Biochemist: The target is a putative isochorismatase family protein from Euryarchaeota.

Target sequence: MPKRSNLSPKRSALIVVDMQNDFCMKEGALYIKGAEEIFGNTRKAIEEARISKVKVIFTQDWHEEDDPEFDIWPKHCVRDTWGSEIIEVLGLSKEDHKIKKRKYSAFFGTDLDLFLKENGIEDLVICGVMTNICVLHTAGDASMRGYNVFILKDCVKAPSDYEEEYALKHMENVFNAKVIRSDEI

Starting minibinder: SYQLVLEFDVALLGNPEFVELLSVYSKGRQNVKDNKDPKVKAEGERIVAEIEEVKALVDVIREMLRAAQ

The two are predicted to dock like this:
Amino acid sequence: MPKRSNLSPKRSALIVVDMQNDFCMKEGALYIKGAEEIFGNTRKAIEEARISKVKVIFTQDWHEEDDPEFDIWPKHCVRDTWGSEIIEVLGLSKEDHKIKKRKYSAFFGTDLDLFLKENGIEDLVICGVMTNICVLHTAGDASMRGYNVFILKDCVKAPSDYEEEYALKHMENVFNAKVIRSDEI
Amino acid sequence: SYQLVLEFDVALLGNPEFVELLSVYSKGRQNVKDNKDPKVKAEGERIVAEIEEVKALVDVIREMLRAAQ
């Protein structure tokens, strides 16, 4: 498969959104049916990024016990719990940059934009969960900040096929994101 | 080669039983940190020890694949 010629490892980052036990494991408070389907592709994308010296950034929902968000959602990803930990299958490294967030977008109230600018990042490859929530909102913020956005469609998962399909089309048509497979980069 | 290792890892993560094993492992590691209930901590230690043996075998296989062409 030919690589896309415009992606430079020095100006690219892989953002792995909220791949945490509460979303991805069957015992998790907000388990996404079929989340397991993206584990292999996502692990491969992470390792290939490391080999290619592409920055790998993990985001984590990181809530207090009394977060107002729990008026809408079941309690999940409470700080310092099993639910808030990134899933074991991804092979998290101490060298990987981690962003703890309290809202849907990984840019909201975090140092993500500063970190990206300091490292000269222009291209964001985004994967993780949920496609229609934290992935979508992060992609939207990235697009509005002028980043070139790429979504790995085989490394994202939403709670339903409808929500998945809508979110991917929305990011492509409205955010000008490139929706591609992980083996195309 | 690293490519063989990646293909092996993808194959493992496509197996629901292996994914469940890793879930049990991660719960076991959390239980090891429990300072309130010695029975929970001891069960975590037992689970982690058993699964570490499996992970060590997997690591040997991964090393063999890394060395292969």
């Amino acid at each position: 498969m030919p690589k896309r010629s415009n992606l430079s490892p020095k100006r690219s980052a892989l953002i792995v959104v909220d791949m945490q036990n509460d979303f991805c494991m069957k015992e998790g408070a907000l388990y996404i049916k079929g989340a397991e389907e993206i584990f292999g592709n996502t692990r491969k994308a992470i390792e290939e990024a490391r080999i290619s010296k592409v920055k790998v950034i993990f985001t984590q929902d990181w809530h207090e016990e009394d977060d107002p968000e729990f008026d809408i959602w079941p309690k999940h990803c409470v700080r310092d719990t099993w639910g808030s930990e990134i899933i074991e299958v991804l092979g998290l490294s101490k060298e990987d940059h981690k962003i703890k967030k309290r809202k849907y977008s990984a840019f909201f109230g975090t140092d993500l934009d500063l970190f990206l600018k300091e490292n000269g990042i222009e291209d964001l490859v985004i994967c993780g969960v949920m496609t229609n929530i934290c992935v979508l909102h992060t992609a939207g913020d990235a697009s509005m900040r002028g980043y070139n956005v790429f979504i790995l469609k085989d490394c994202v998962k939403a709670p339903s096929d409808y929500e998945e399909e809508y979110a991917l089309k929305h990011m492509e048509n409205v955010f000008n994101a490139k929706v591609i497979r992980s083996d195309e980069i | 080669s690293y490519q063989l290792v990646l293909e092996f890892d993808v194959a493992l993560l496509g197996n629901p039983e292996f994914v469940e094993l890793l879930s049990v492992y991660s719960k076991g590691r959390q239980n090891v940190k429990d300072n309130k209930d010695p029975k929970v901590k001891a069960e975590g230690e037992r689970i982690v020890a058993e699964i570490e043996e499996v992970k060590a075998l997997v690591d040997v296989i991964r090393e063999m694949l890394r060395a292969a062409q």

Structural biologist: Every structure and binding effect we discuss is computed, not measured.

Biochemist: Can I order the binder with L6→M and S26→T without worrying about losing binding?

Structural biologist: No, predicted binding drops. In the starting design, L6 in the first helix rests against the target's E47 and E48, while S26 in the second hydrogen-bonds to the target's W82. The candidate has no reliable docked structure, and with both swaps made together, I can't blame either alone.

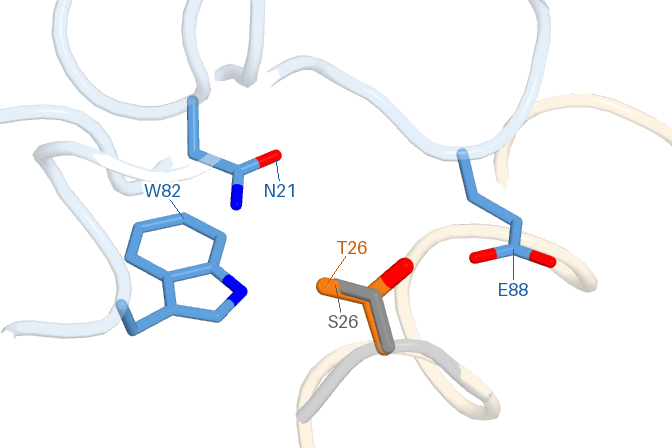
S26→T near target N21, W82 and E88, overlaid on the earlier pose, with the old side chain gray, the new one orange and target residues blue. In every panel, a dashed line is a polar contact in that particular model; the discussion ignores those that don't recur across predictions.

Biochemist: Can a candidate with R62→T out-bind the best design so far?

Structural biologist: No, it is predicted to fall short. R62, in the binder's third helix, sits close to the target's R43. Removing a positive charge beside another sounds helpful, yet the threonine version cannot be placed with confidence. The contacts don't explain the loss.

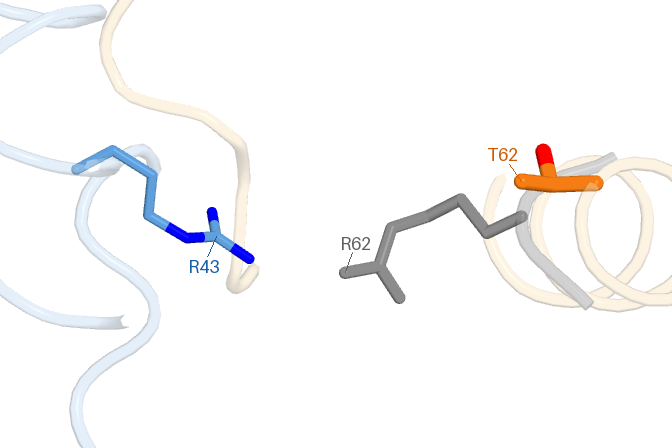
R62→T near target R43, with the candidate overlaid on the earlier pose.

Biochemist: Would L13→M be considered an affinity-maturing swap?

Structural biologist: No, it erodes predicted affinity. The binder's L13, in the first helix, nestles among the target's F39, G40, R43 and V89. With methionine, the binding arrangement is uncertain. Both are hydrophobic, so I infer that leucine's compact, branched shape suits this patch better than a flexible chain.

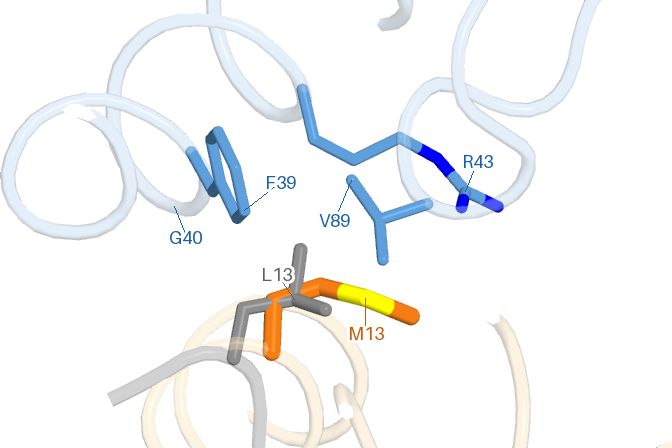
L13→M beside target F39, G40, R43 and V89.

Biochemist: Is it safe to order V10→D together with V19→I?

Structural biologist: No, expect weaker binding. The binder's V10 lies against target G40 and K44, and V19, in its second helix, touches target F39. No dependable complex emerges for the pair. Aspartate may be costly to bury against glycine, or isoleucine may fit poorly, but this candidate can't separate them.

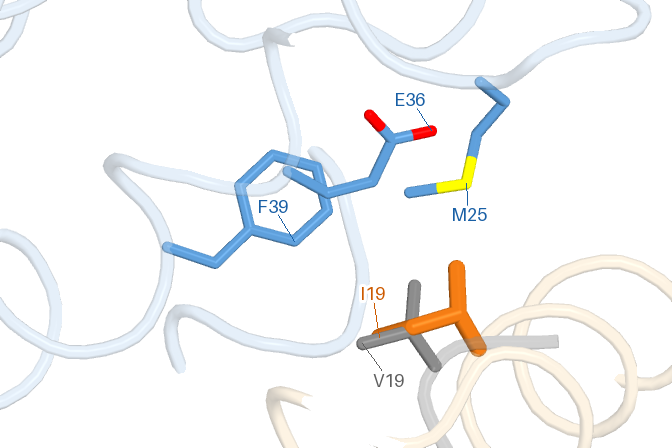
V19→I near target M25, E36 and F39.

Biochemist: Could L13→R beat the best design so far?

Structural biologist: No, its computed binding is weaker, and its placement is unresolved. Arginine would bring charge to where leucine meets the target's nonpolar F39 and V89, right beside the target's positive R43. Since methionine also loses, the site probably cares about shape as well as hydrophobicity.

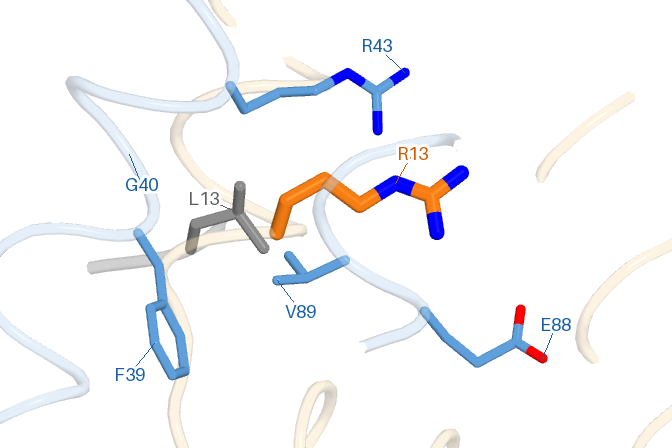
L13→R among target F39, G40, R43, E88 and V89.

Biochemist: Does L6→D mature affinity?

Structural biologist: No, modelled affinity declines. Leucine here leans on the target's E47 and E48, whereas the aspartate candidate has no trustworthy fit. It plausibly gives up nonpolar contact while setting a negative charge against acidic neighbors.

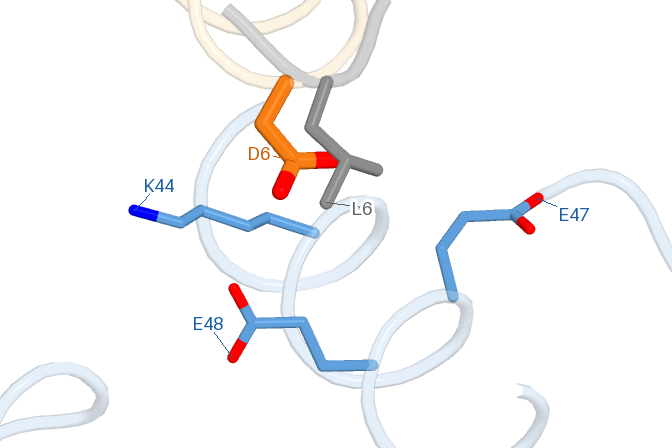
L6→D beside target K44, E47 and E48.

Biochemist: Can I order Q30→K without risking binding?

Structural biologist: Yes, binding is predicted to improve. Glutamine, in the binder's second helix, lies against target W82. Lysine keeps that contact and adds a hydrogen bond to the backbone of target E27, probably because it can run along the ring and still reach the loop with its amino group.

Elsewhere, binder S26 bonds to target W82 through its backbone, and binder K33 meets target T81 and W82. The binder's E20 no longer sits near the like-charged target E27, though its V19 leaves target F39 and its K27 leaves target W82. This becomes the best design so far.

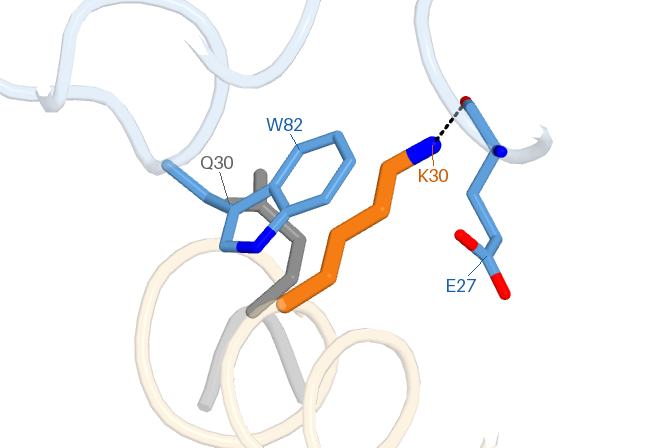
Q30→K with target E27 and W82, the old binder overlaid on the new pose.

Biochemist: Building on that, can S26→M bind more tightly still?

Structural biologist: No, it is predicted to fall far short. The binder's backbone at S26 hydrogen-bonds to target W82, so the helix comes very close there. The methionine version has no convincing docking. I suspect there is too little room for a long side chain.

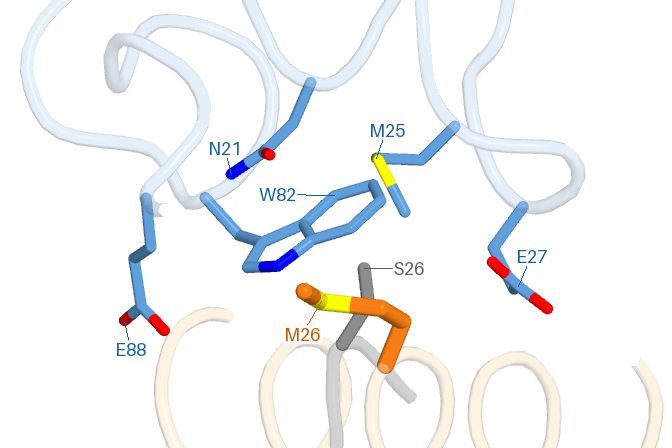
S26→M near target N21, M25, E27, W82 and E88.

Biochemist: Would R29→F count as affinity-maturing?

Structural biologist: No, it sharply erodes predicted affinity. R29, in the binder's second helix, forms salt bridges with the target's E85 and E88. Phenylalanine can't pair with those carboxylates, which probably explains the loss, although there is no reliable structure of this candidate to inspect.

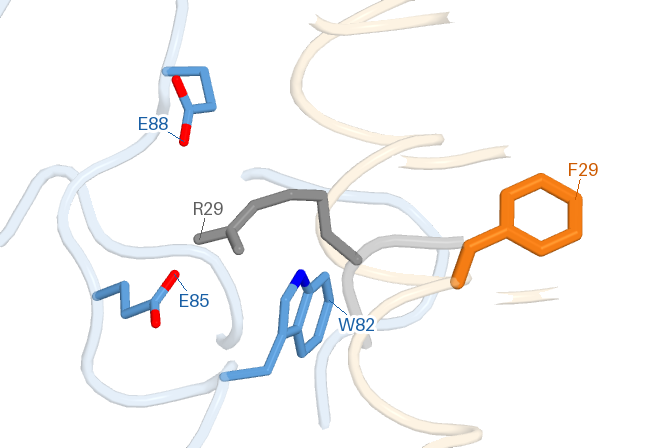
R29→F near target W82, E85 and E88, overlaid on the earlier pose.

Biochemist: Can I order G14→S with S26→A and expect to keep binding?

Structural biologist: Yes, the prediction is stronger binding. Position 14, in the binder's first helix, makes no lasting target contact as glycine or serine. A26 keeps the backbone hydrogen bond to target W82 and adds contact with target M25. A small nonpolar group may suit this close approach, but neither swap is tested alone, so they share the credit. Both carry forward.

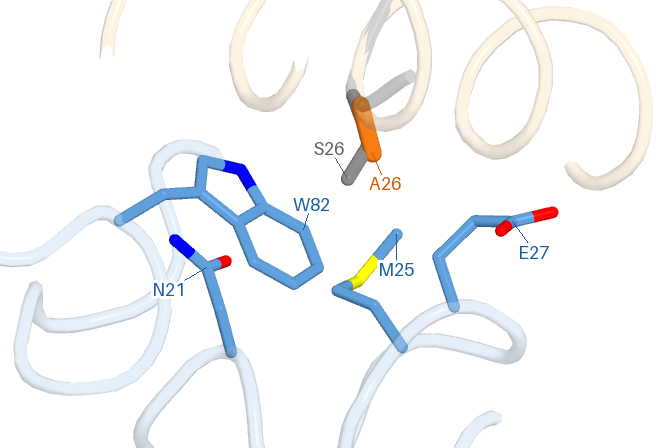
S26→A near target N21, M25, E27 and W82.

Biochemist: Can Y25→K outdo this new best design?

Structural biologist: No, its computed binding is far weaker. Y25, in the binder's second helix, both lies against target E88 and hydrogen-bonds to it. Lysine could in principle form a salt bridge, but the complex becomes uncertain. The ring's broad surface may matter more than an opposite charge.

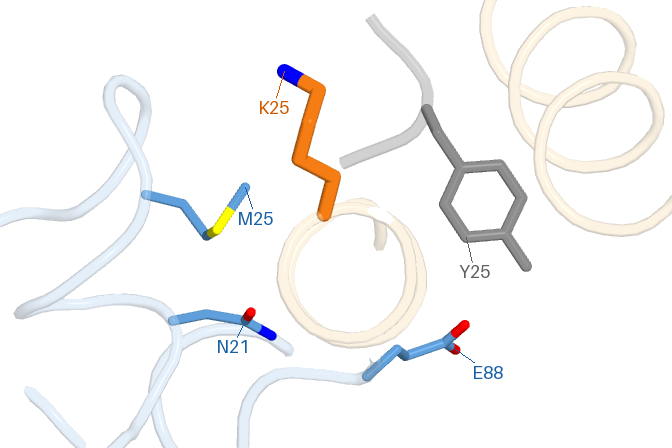
Y25→K near target N21, M25 and E88, overlaid on the earlier pose.

Biochemist: Is L6→K an affinity-maturing swap?

Structural biologist: No, predicted affinity falls steeply. Leucine now contacts the target's K44, E47 and E48. Lysine still touches K44 and E48, and even forms a salt bridge with the latter, but loses E47. Binder Y25 also loses its hydrogen bond to target E88. With aspartate losing too, I infer that leucine's nonpolar fit is worth more here than either charge.

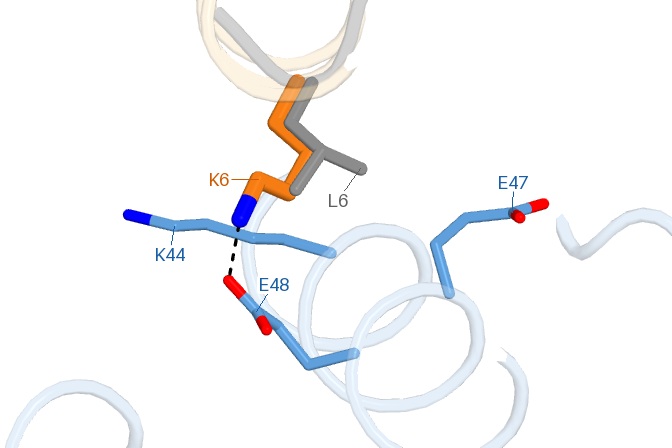
L6→K beside target K44, E47 and E48.

Biochemist: Can I order S23→N without giving up binding?

Structural biologist: Yes, modelled binding improves. Serine, in the binder's second helix, only grazes the target's M25 and K26. Asparagine settles against that K26 and hydrogen-bonds to its backbone, while binder A26 gains contact with target W82. The longer amide seems to span a gap that serine leaves open. N23 joins the best design so far.

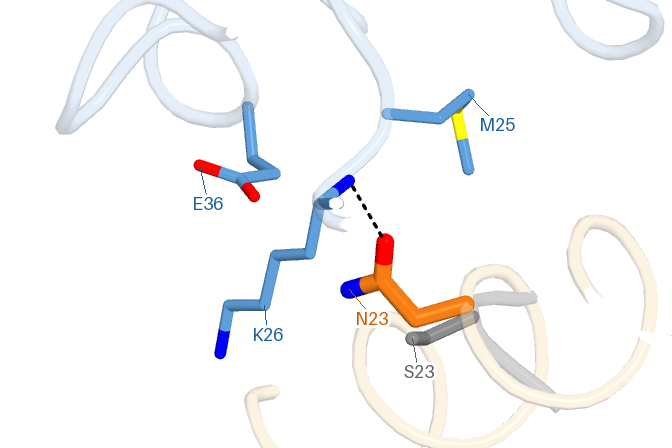
S23→N near target M25, K26 and E36.

Biochemist: Can D9→N out-bind that design?

Structural biologist: No, it is predicted to fall short. D9, in the binder's first helix, makes a salt bridge with target R43. Asparagine still touches that arginine and adds a hydrogen bond to target E47, but the neutral amide apparently can't make up for the lost charge pairing.

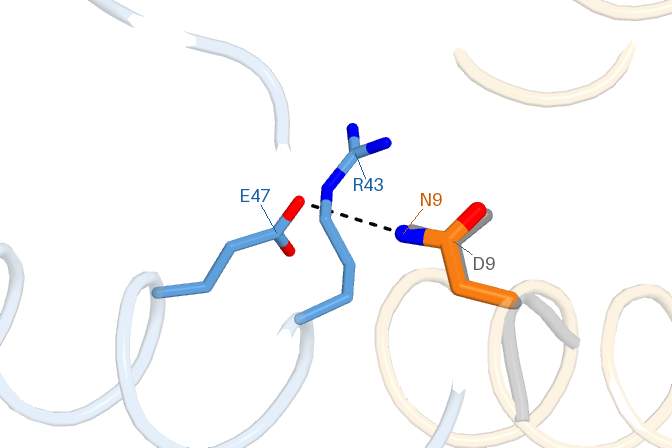
D9→N beside target R43 and E47.

Biochemist: Would E17→K mature affinity?

Structural biologist: No, predicted affinity stays about flat. Neither residue at this position in the binder's second helix makes sustained contact with the target, which is presumably why reversing the charge matters so little. E17 stays.

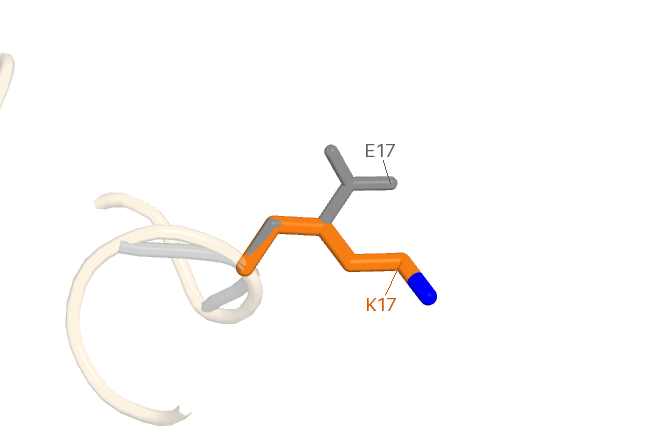
E17→K, with no target residue close enough to draw.

Biochemist: Can I order L22→I without worrying about binding?

Structural biologist: Yes, computed binding holds roughly steady. Leucine, in the binder's second helix, touches target V89, and isoleucine touches both that residue and target M25. Binder D9 sits more snugly against target R43, but binder A26 loses its packing against target W82. The changes seem to cancel, so L22 stays.

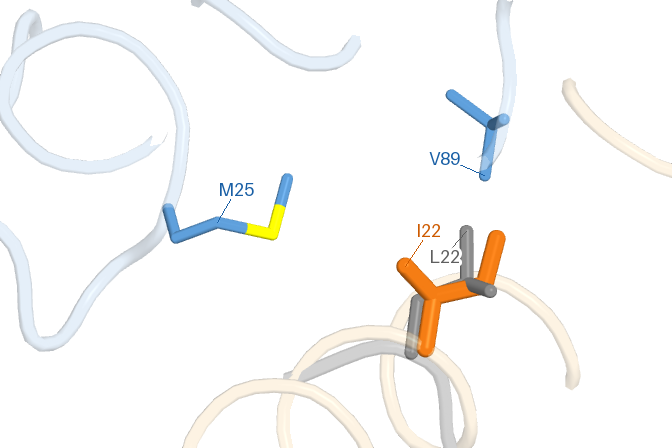
L22→I beside target M25 and V89.

Biochemist: Can K30→Y out-bind the best design so far?

Structural biologist: No, it falls far short in the prediction. Tyrosine still lies against target W82, but lysine's hydrogen bond to the backbone of target E27 disappears, as does binder K33's contact with target E85. Glutamine also lacks that bond, which suggests that touching the tryptophan is only part of this position's job.

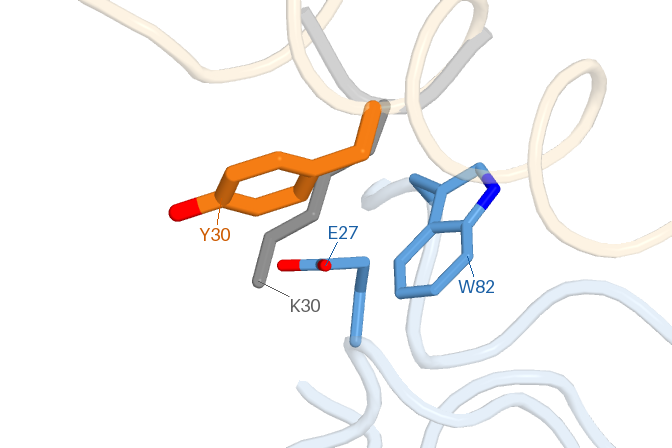
K30→Y with target E27 and W82.

Biochemist: Which design comes out best overall?

Structural biologist: The one carrying G14→S, S23→N, S26→A and Q30→K. Its predicted binding is far better than the start's, and its interface is modelled with confidence.

Final sequence: SYQLVLEFDVALLSNPEFVELLNVYAKGRKNVKDNKDPKVKAEGERIVAEIEEVKALVDVIREMLRAAQ

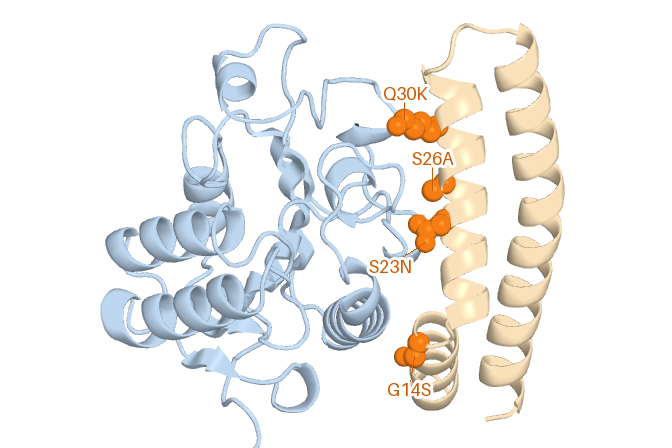
The whole final complex, with the target pale blue, the binder pale orange and side chains that differ from the start as orange spheres.

Biochemist: So what does this target want from a binder?

Structural biologist: On the binder's first helix, the predictions favor leucine at 13, against target F39, G40, R43 and V89, and leucine at 6, against target K44, E47 and E48. Nonpolar V10 lies between them, and a negative charge at 9 pairs with target R43.

On the second helix, they favor N23 and K30, which reach the backbone of the target's loop at K26 and E27, and a small side chain at 26, beside target M25 and W82. Position 22 accepts leucine or isoleucine. Keep Y25 against target E88, and R29 paired with target E85 and E88. Binder K33 and K55 add salt bridges to that acidic patch, and binder D34 bonds to the backbone of target W82, though none is tested by a swap.

The predictions argue against charge at binder positions 6 and 13, methionine at 13 or 26, lysine at 25, aromatic rings at 29 or 30, and neutralizing D9. They also favor R62 over threonine, despite the like charge nearby.